Side-chain swaps in an antibody Fv modelled against Cas2

The target is the CRISPR-associated endoribonuclease Cas2 from Bacillota: MKHFIITYDIKDDKRRSAIYKTLRNYAIPVQLSVFEACLKEENYIMLRYKLERLMRKNEDSIIFYRQCSRCEEDIIRLGASPEPFSDGIYIV

The starting antibody Fv is: VH: QVQLQQSGPRLVRPSQTLSLTCAISGDSISSADQARSWIRQSPSRGLEWLGKTFPAHEGRNDYAVSVKSRITVNPDTSRNQFTLQLNSVTPEDTALYYCARSKISSGDFEIWGQGTLVTVSS VL: QSALTQPASVSGSPGQSITISCTGTSSDSLDNHDVSWYQQHPDKAPKVLLYENNGRYSGVSSRFSGSKSGNTASLTISGLQAEDQADYHCSSLSYDELHVFGGGTKLTVL

Backbone model:
Amino acid sequence: MKHFIITYDIKDDKRRSAIYKTLRNYAIPVQLSVFEACLKEENYIMLRYKLERLMRKNEDSIIFYRQCSRCEEDIIRLGASPEPFSDGIYIV
Amino acid sequence: QVQLQQSGPRLVRPSQTLSLTCAISGDSISSADQARSWIRQSPSRGLEWLGKTFPAHEGRNDYAVSVKSRITVNPDTSRNQFTLQLNSVTPEDTALYYCARSKISSGDFEIWGQGTLVTVSS
Amino acid sequence: QSALTQPASVSGSPGQSITISCTGTSSDSLDNHDVSWYQQHPDKAPKVLLYENNGRYSGVSSRFSGSKSGNTASLTISGLQAEDQADYHCSSLSYDELHVFGGGTKLTVL
């Protein structure tokens, strides 16, 4: 299992919408341009493939921050942030 | 060592279906970072990617626009093989056909089959 | 008519260096894609040489190197040898066509 924080900066509104919809199939939105995911290897690979088909590398940015499994319990959430994995393991 | 061994008819009549099989040895068709592709080569068109299947991802397929209406690529996990079907062939489909293993992430064609020359003529 | 443009032929003498170019289109620039390179000897299947613009596959000589600048990728073969005589193909992903190949370059070793 791989745990990620996924952030993105997409310059085009249509591309951004498509990238958001794609991410919703694999991850949980926690902020406007931030998702958190817990992914099996095959789903991580396919997510990367789908995002690379949608983005324009010369103007868009998508960053996967790999989180160690022990470090994810140390995440501090202030304000109206959802708890993406609070009711057990959500694995995709 | 991983090997891709191709089989199928070498002569096909116009309007019929071209069918080729690629058998895999030394590797599992269902590896997570792999897709299985068909590529053809002709003097007039050079190398031309036709389509791929993603066996680890519920038989997902991607096809080249030029053949999308006529092509099917199917995995057969029980026989550790995959197939190409190209319907309604014309003489323009005469080519040397290759199967290949590719990485999903980069699209490199790492390992190629031996090639099968298919002639479409009446 | 290939989405990637390569010169039809190049030649060089043993010991020299040669460069083969690969250029994308204005609408599908190589700025957005990684390029791979393949060597094909007569009557043989292509063999991958380089991935991700300049990464060498295992067993590929360090005489083969790659680069990419803007919309143009290049394969450079240094210390040219007789066995380098072959066809060379570039390839990349494409937004519209998914996978594209260059038209190929015939390398003649003089």

The site is a helical stretch of Cas2 from Glu41 to Arg53 and the following loop, Met55 to Asn58. The heavy chain covers a hydrophobic patch of Ile45, Met46 and Tyr49, while the light chain meets Arg53 and the loop. Antibody residues carry H: or L: for heavy or light, target residues have no prefix, and numbering is sequential along each chain.

All structures and effects reported here come from computational prediction, not measurement. Each round alters the current lead, initially the starting Fv, and its swaps carry forward only if the variant becomes the new lead.

Round 1 makes L:Y95N in CDR-L3, where the tyrosine lies against Arg53 and Arg56 and hydrogen bonds to the Met55 backbone. The swap is worth noting because it sharply impairs predicted binding. The variant has no reliable pose, but asparagine is probably too short to reach that backbone or to replace the ring's broad contact with the arginines.

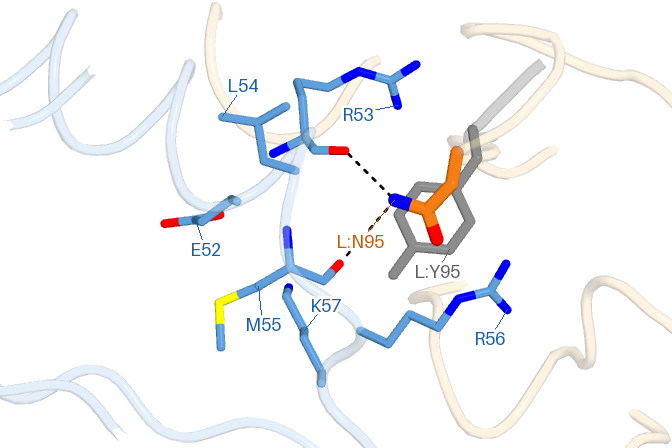
L:Y95N is shown near Arg53, Met55 and Arg56, with the old side chain gray, the new one orange and target residues blue. These views use one predicted model apiece and draw its polar contacts as dashes; the discussion ignores those that don't recur across predictions.

Round 2 makes H:F54L in CDR-H2, whose phenylalanine rests on Met46 and Tyr49. As far as predicted binding goes, the swap is highly detrimental. The new contacts are uncertain. Leucine is still hydrophobic, which suggests that the size and flat shape of the ring also matter.

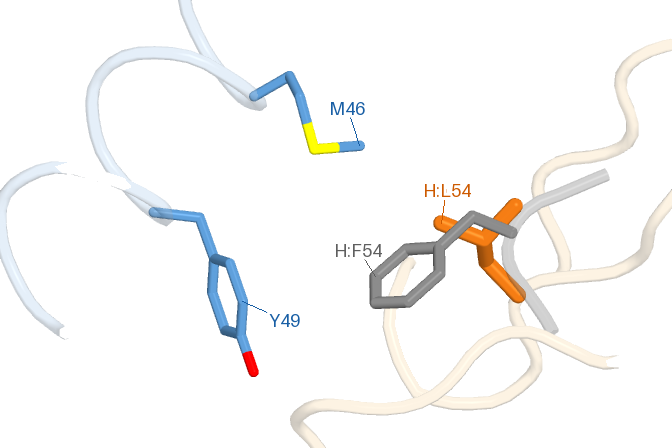
H:F54L is shown with Met46 and Tyr49.

Round 3 makes L:N32Y/L:D34S in CDR-L1. L:Asn32 touches Asn58 and hydrogen bonds to the backbone of Lys57 and Asn58, while L:Asp34 only grazes Lys57. The predicted binding outlook is strongly negative, and the Fv cannot be placed with confidence. A bulky tyrosine may disrupt the backbone bonds, or losing an acid near Lys57 may be costly; the effects cannot be separated.

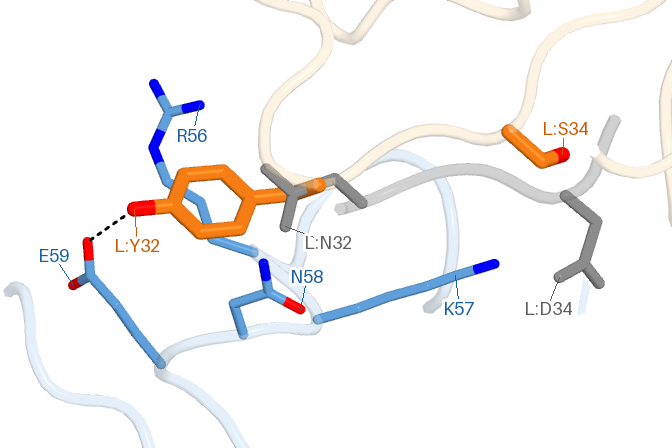
L:N32Y/L:D34S is shown beside the target loop from Arg56 to Glu59.

Round 4 makes L:S27D, at a CDR-L1 serine with no consistent target contact. The variant shows reduced predicted binding. Its pose is uncertain, and the contacts do not explain the loss.

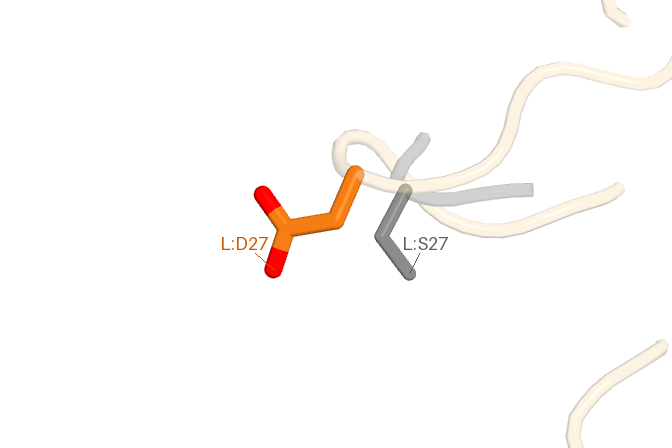
L:S27D is shown, with no target residue near enough to draw.

Round 5 makes L:Y95E, again replacing the tyrosine that meets Arg53, Arg56 and the Met55 backbone. The swap merits attention because it greatly weakens predicted binding. No dependable complex emerges. Glutamate could in principle pair with either arginine, so complementary charge seems a poor substitute for the ring and its hydroxyl.

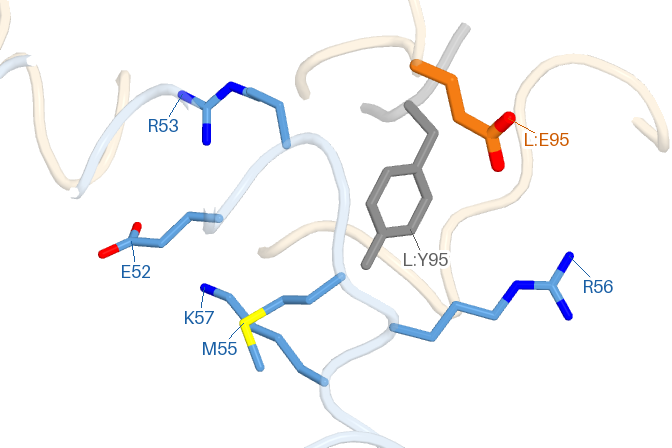
L:Y95E is shown with Arg53, Met55 and Arg56.

Round 6 makes H:H57L in CDR-H2, where histidine sits against Glu42 and Met46. For modelled binding, the swap is very harmful. The resulting geometry is unclear, but histidine plausibly suits this border between an acid and a hydrophobic residue, since it offers both a flat face and polar nitrogens.

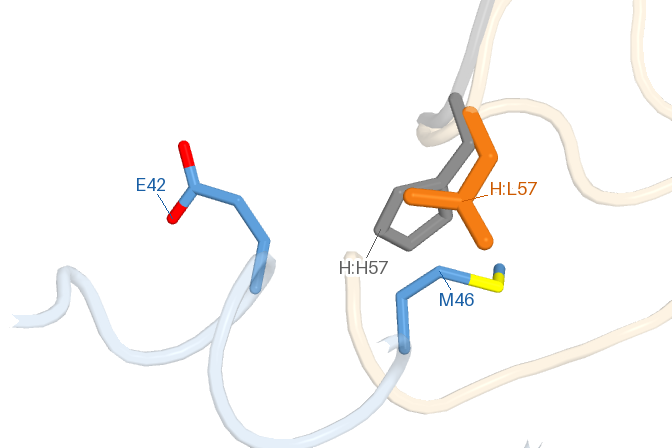
H:H57L is laid onto the earlier design's pose, beside Glu42 and Met46.

Round 7 makes H:I104W in CDR-H3, whose isoleucine nestles against Ile45 and Tyr49. The computed binding outlook is much poorer. With no trustworthy pose to inspect, a reasonable inference is that the large indole does not fit the space that isoleucine fills.

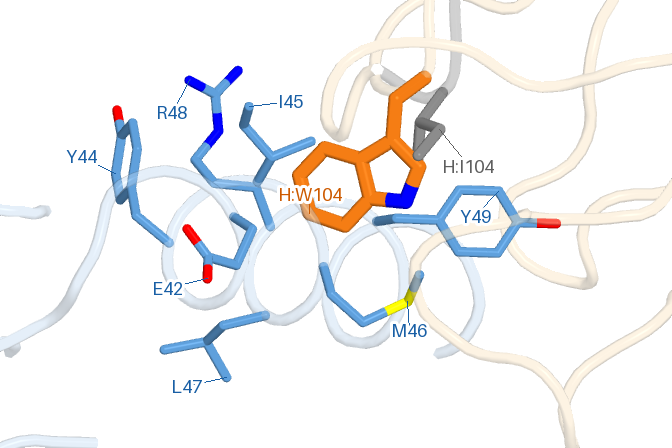
H:I104W is laid onto the earlier design's pose, with the helix around Ile45 and Tyr49.

Round 8 makes H:H57L/L:L98I, replacing the histidine on Glu42 and Met46 and a CDR-L3 leucine that leans on Arg53. The variant shows weaker predicted binding. The loss is milder than with H:H57L alone, so L:L98I may compensate in part, but the modelled complex is too uncertain to show how.

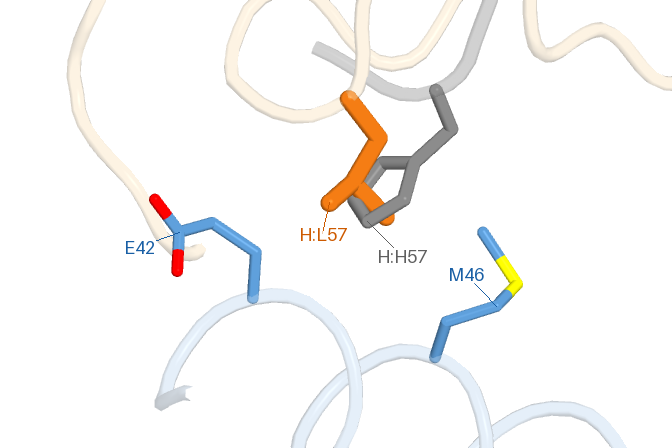
H:H57L is shown with Glu42 and Met46.

Round 9 makes H:F54W/L:S94D. H:Phe54 contacts Met46 and Tyr49, whereas L:Ser94 in CDR-L3 has no stable target contact. The pair is notable because it severely impairs predicted binding, leaving no clear pose. Tryptophan may be too large for the phenylalanine's place, although the added aspartate could also contribute.

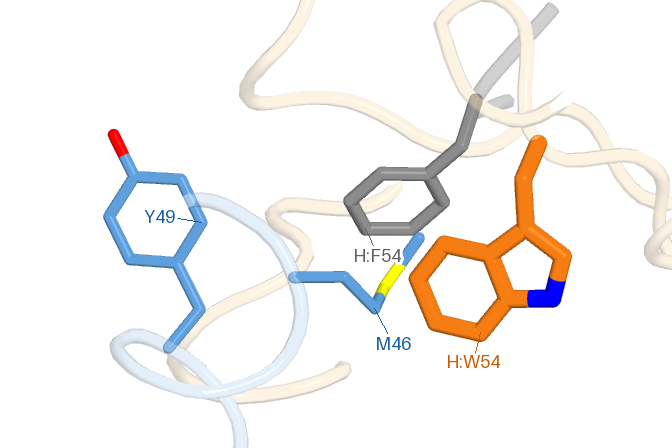
H:F54W is shown with Met46 and Tyr49.

Round 10 makes H:F54V/H:H57Q, replacing the CDR-H2 rings that together cover Glu42, Met46 and Tyr49. As far as computed binding goes, the combination is strongly detrimental. The new contacts are unresolved. Losing both rings probably strips much of the packing around Met46, though neither swap can be blamed individually.

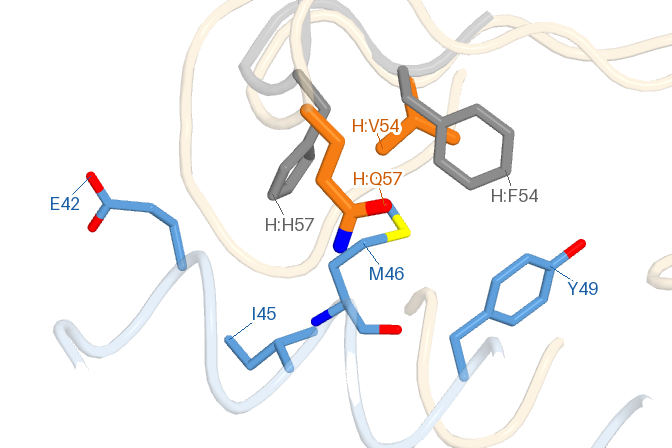
H:F54V/H:H57Q is laid onto the earlier design's pose, with Glu42, Ile45, Met46 and Tyr49.

Round 11 makes L:D31S in CDR-L1, where aspartate touches Asn58. The predicted binding outlook is negative, and the placement of the Fv becomes doubtful. Serine may give up that contact, and it removes a negative charge near a loop bearing Arg56 and Lys57.

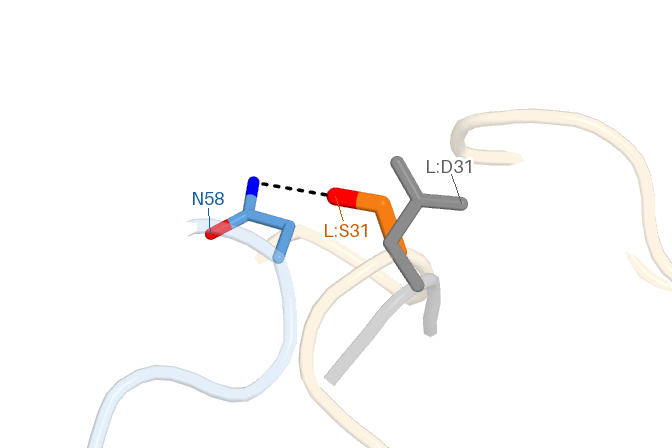
L:D31S is shown with Asn58.

Round 12 makes H:R60K/L:Y95P. H:Arg60 in CDR-H2 rests on Met46, close to the like-charged Lys50, and L:Tyr95 engages Arg53, Arg56 and the Met55 backbone. The variant shows reduced modelled binding and has no settled pose. Lysine keeps the positive charge and proline gives up the aromatic ring. The latter is a plausible cause, given the earlier L:Tyr95 swaps, but is not isolated here.

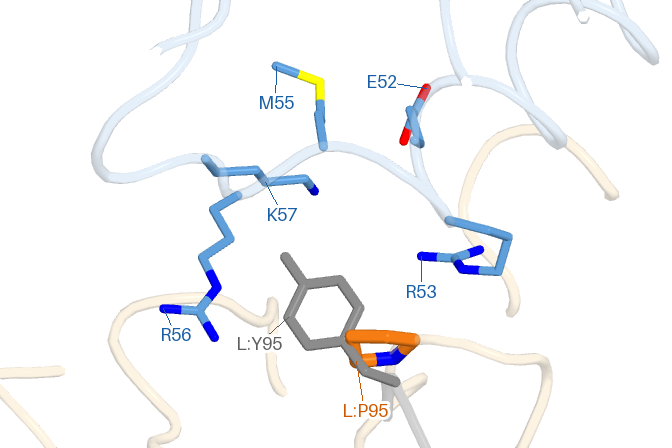
L:Y95P is shown with Arg53, Met55 and Arg56.

Round 13 makes H:H57W, putting a larger ring in place of the histidine on Glu42 and Met46. The swap is informative because it lowers predicted binding, though less than leucine does alone. Its contacts cannot be assigned. An aromatic ring with a hydrogen bond donor may preserve part of the histidine's role while fitting less well.

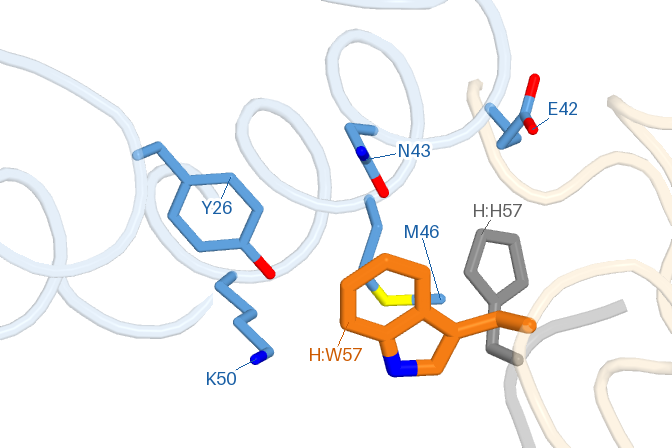
H:H57W is shown with Tyr26, Glu42, Asn43, Met46 and Lys50.

Round 14 makes H:R60E, reversing the charge of the arginine that touches Met46 and lies near Lys50. For predicted binding, the swap is beneficial, and this variant replaces the starting Fv as the current lead. H:Glu60 gives up the Met46 contact but forms a salt bridge with Lys50. Turning a repulsion into an attraction probably outweighs the lost packing.

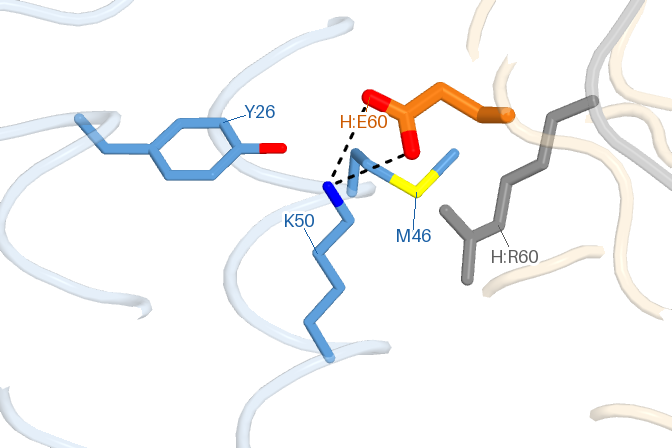
H:R60E is shown with Tyr26, Met46 and Lys50.

Round 15 makes H:S105L, at a CDR-H3 serine with no persistent target contact. The computed binding outlook is strongly positive, and the swap joins H:R60E in the current lead. H:Leu105 lies against Ile45, Arg48 and Tyr49. Elsewhere, L:Leu93 gains contact with Arg53, H:Asp33 leaves Ile45, and H:Asp62 loses a salt bridge that it makes with Arg53 in the preceding lead. The likely benefit is fuller burial of the hydrophobic patch, with leucine extending the surface that H:Ile104 provides.

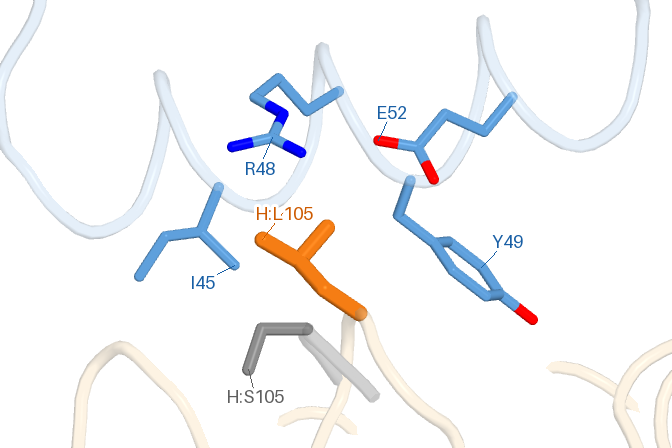
H:S105L is shown with Ile45, Arg48, Tyr49 and Glu52.

Round 16 makes H:L105K/L:L98T, replacing the leucine on Ile45, Arg48 and Tyr49 and the CDR-L3 leucine on Arg53. The variant shows greatly reduced predicted binding and is dropped. H:Lys105 loses the packing and brings a positive charge close to Arg48. L:Thr98 still touches Arg53 and adds a hydrogen bond to it, while Arg53 regains its salt bridge with H:Asp62 and parts from L:Leu93. The lysine looks the likelier cause, although neither swap is tested alone.

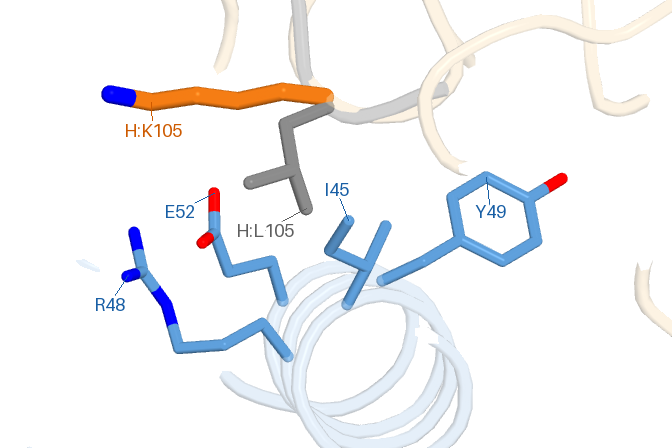
H:L105K is shown with Ile45, Arg48, Tyr49 and Glu52.

Round 17 makes H:I104D, at the isoleucine that contacts Ile45 and Tyr49. The swap deserves note because it sharply weakens predicted binding, so the current lead stands. H:Asp104 makes no lasting target contact. H:Leu105 trades Arg48 for Met46, H:Ser106 meets Tyr49, L:Asn32 gains a hydrogen bond to Asn58, and L:Leu93 loses Arg53. These adjustments apparently cannot offset placing a short, charged side chain by a hydrophobic surface.

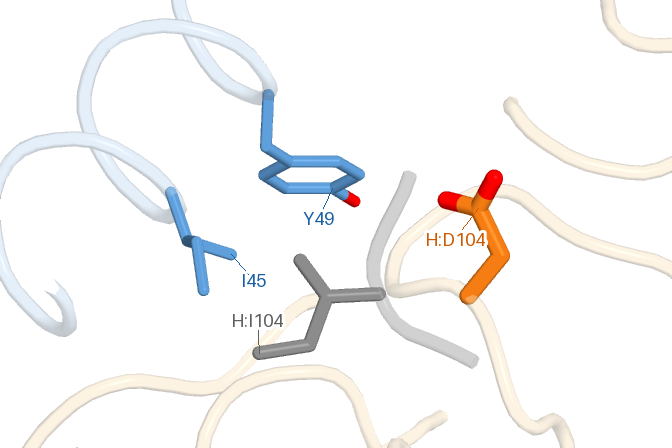
H:I104D is shown with Ile45 and Tyr49.

Round 18 makes H:A56L/L:N32E. In the current lead, H:Ala56 in CDR-H2 only brushes Glu42, and L:Asn32 has just marginal contact with Lys57 and Asn58. As far as predicted binding goes, the pair is beneficial, and both swaps are kept. H:Leu56 rests against Glu42. L:Glu32 lies against Asn58 and hydrogen bonds to its side chain, as well as to the backbone of Lys57 and Asn58. Longer side chains may close gaps at both ends of the site, but the gain cannot be credited to either alone.

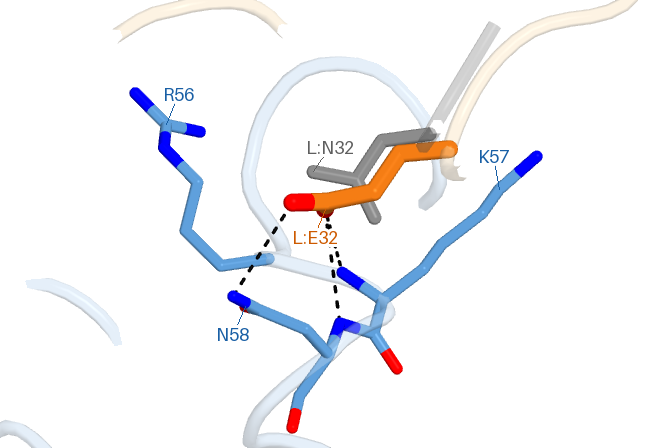
L:N32E is shown with Arg56, Lys57 and Asn58.

The best design overall carries H:A56L/H:R60E/H:S105L/L:N32E. It has a confidently modelled interface and is predicted to bind far better than the starting Fv.

Its sequence is: VH: QVQLQQSGPRLVRPSQTLSLTCAISGDSISSADQARSWIRQSPSRGLEWLGKTFPLHEGENDYAVSVKSRITVNPDTSRNQFTLQLNSVTPEDTALYYCARSKILSGDFEIWGQGTLVTVSS VL: QSALTQPASVSGSPGQSITISCTGTSSDSLDEHDVSWYQQHPDKAPKVLLYENNGRYSGVSSRFSGSKSGNTASLTISGLQAEDQADYHCSSLSYDELHVFGGGTKLTVL

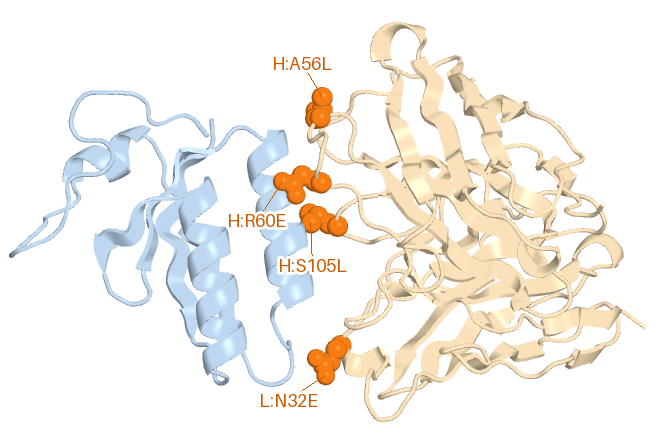
The final complex is shown with Cas2 pale blue, the Fv pale orange and the side chains that differ from the start as orange spheres.

The predictions favor a binder that covers Ile45, Met46 and Tyr49 with closely fitting hydrophobic side chains: phenylalanine at H:54, isoleucine at H:104 and leucine at H:105. H:Lys52 and the framework residue H:Asp62 add hydrogen bonds to Tyr49, though neither is varied here. At the edge of this patch, the models prefer an acid at H:60 to pair with Lys50, and a compact polar ring at H:57, where histidine touches Glu42, Asn43 and Met46 and hydrogen bonds to the Glu42 backbone in the final complex.

On the light chain, the predictions favor tyrosine at L:95, which in the final model lies on Arg56 and bonds to the Lys57 backbone, while L:Leu93 and L:Leu98 cover Arg53. Glutamate at L:32, reaching the target loop, is favored jointly with leucine at H:56. L:Asp31 and L:Ser27 are each preferred to the one replacement tried.

The predictions argue against exchanging the rings at H:54, H:57 and L:95, placing a much bulkier or acidic residue at H:104, and setting positive charge beside Lys50 or, probably, Arg48. Acids are not favored everywhere on this largely basic site: they appear useful where they reach a specific partner, and costly where they displace central hydrophobic or aromatic packing.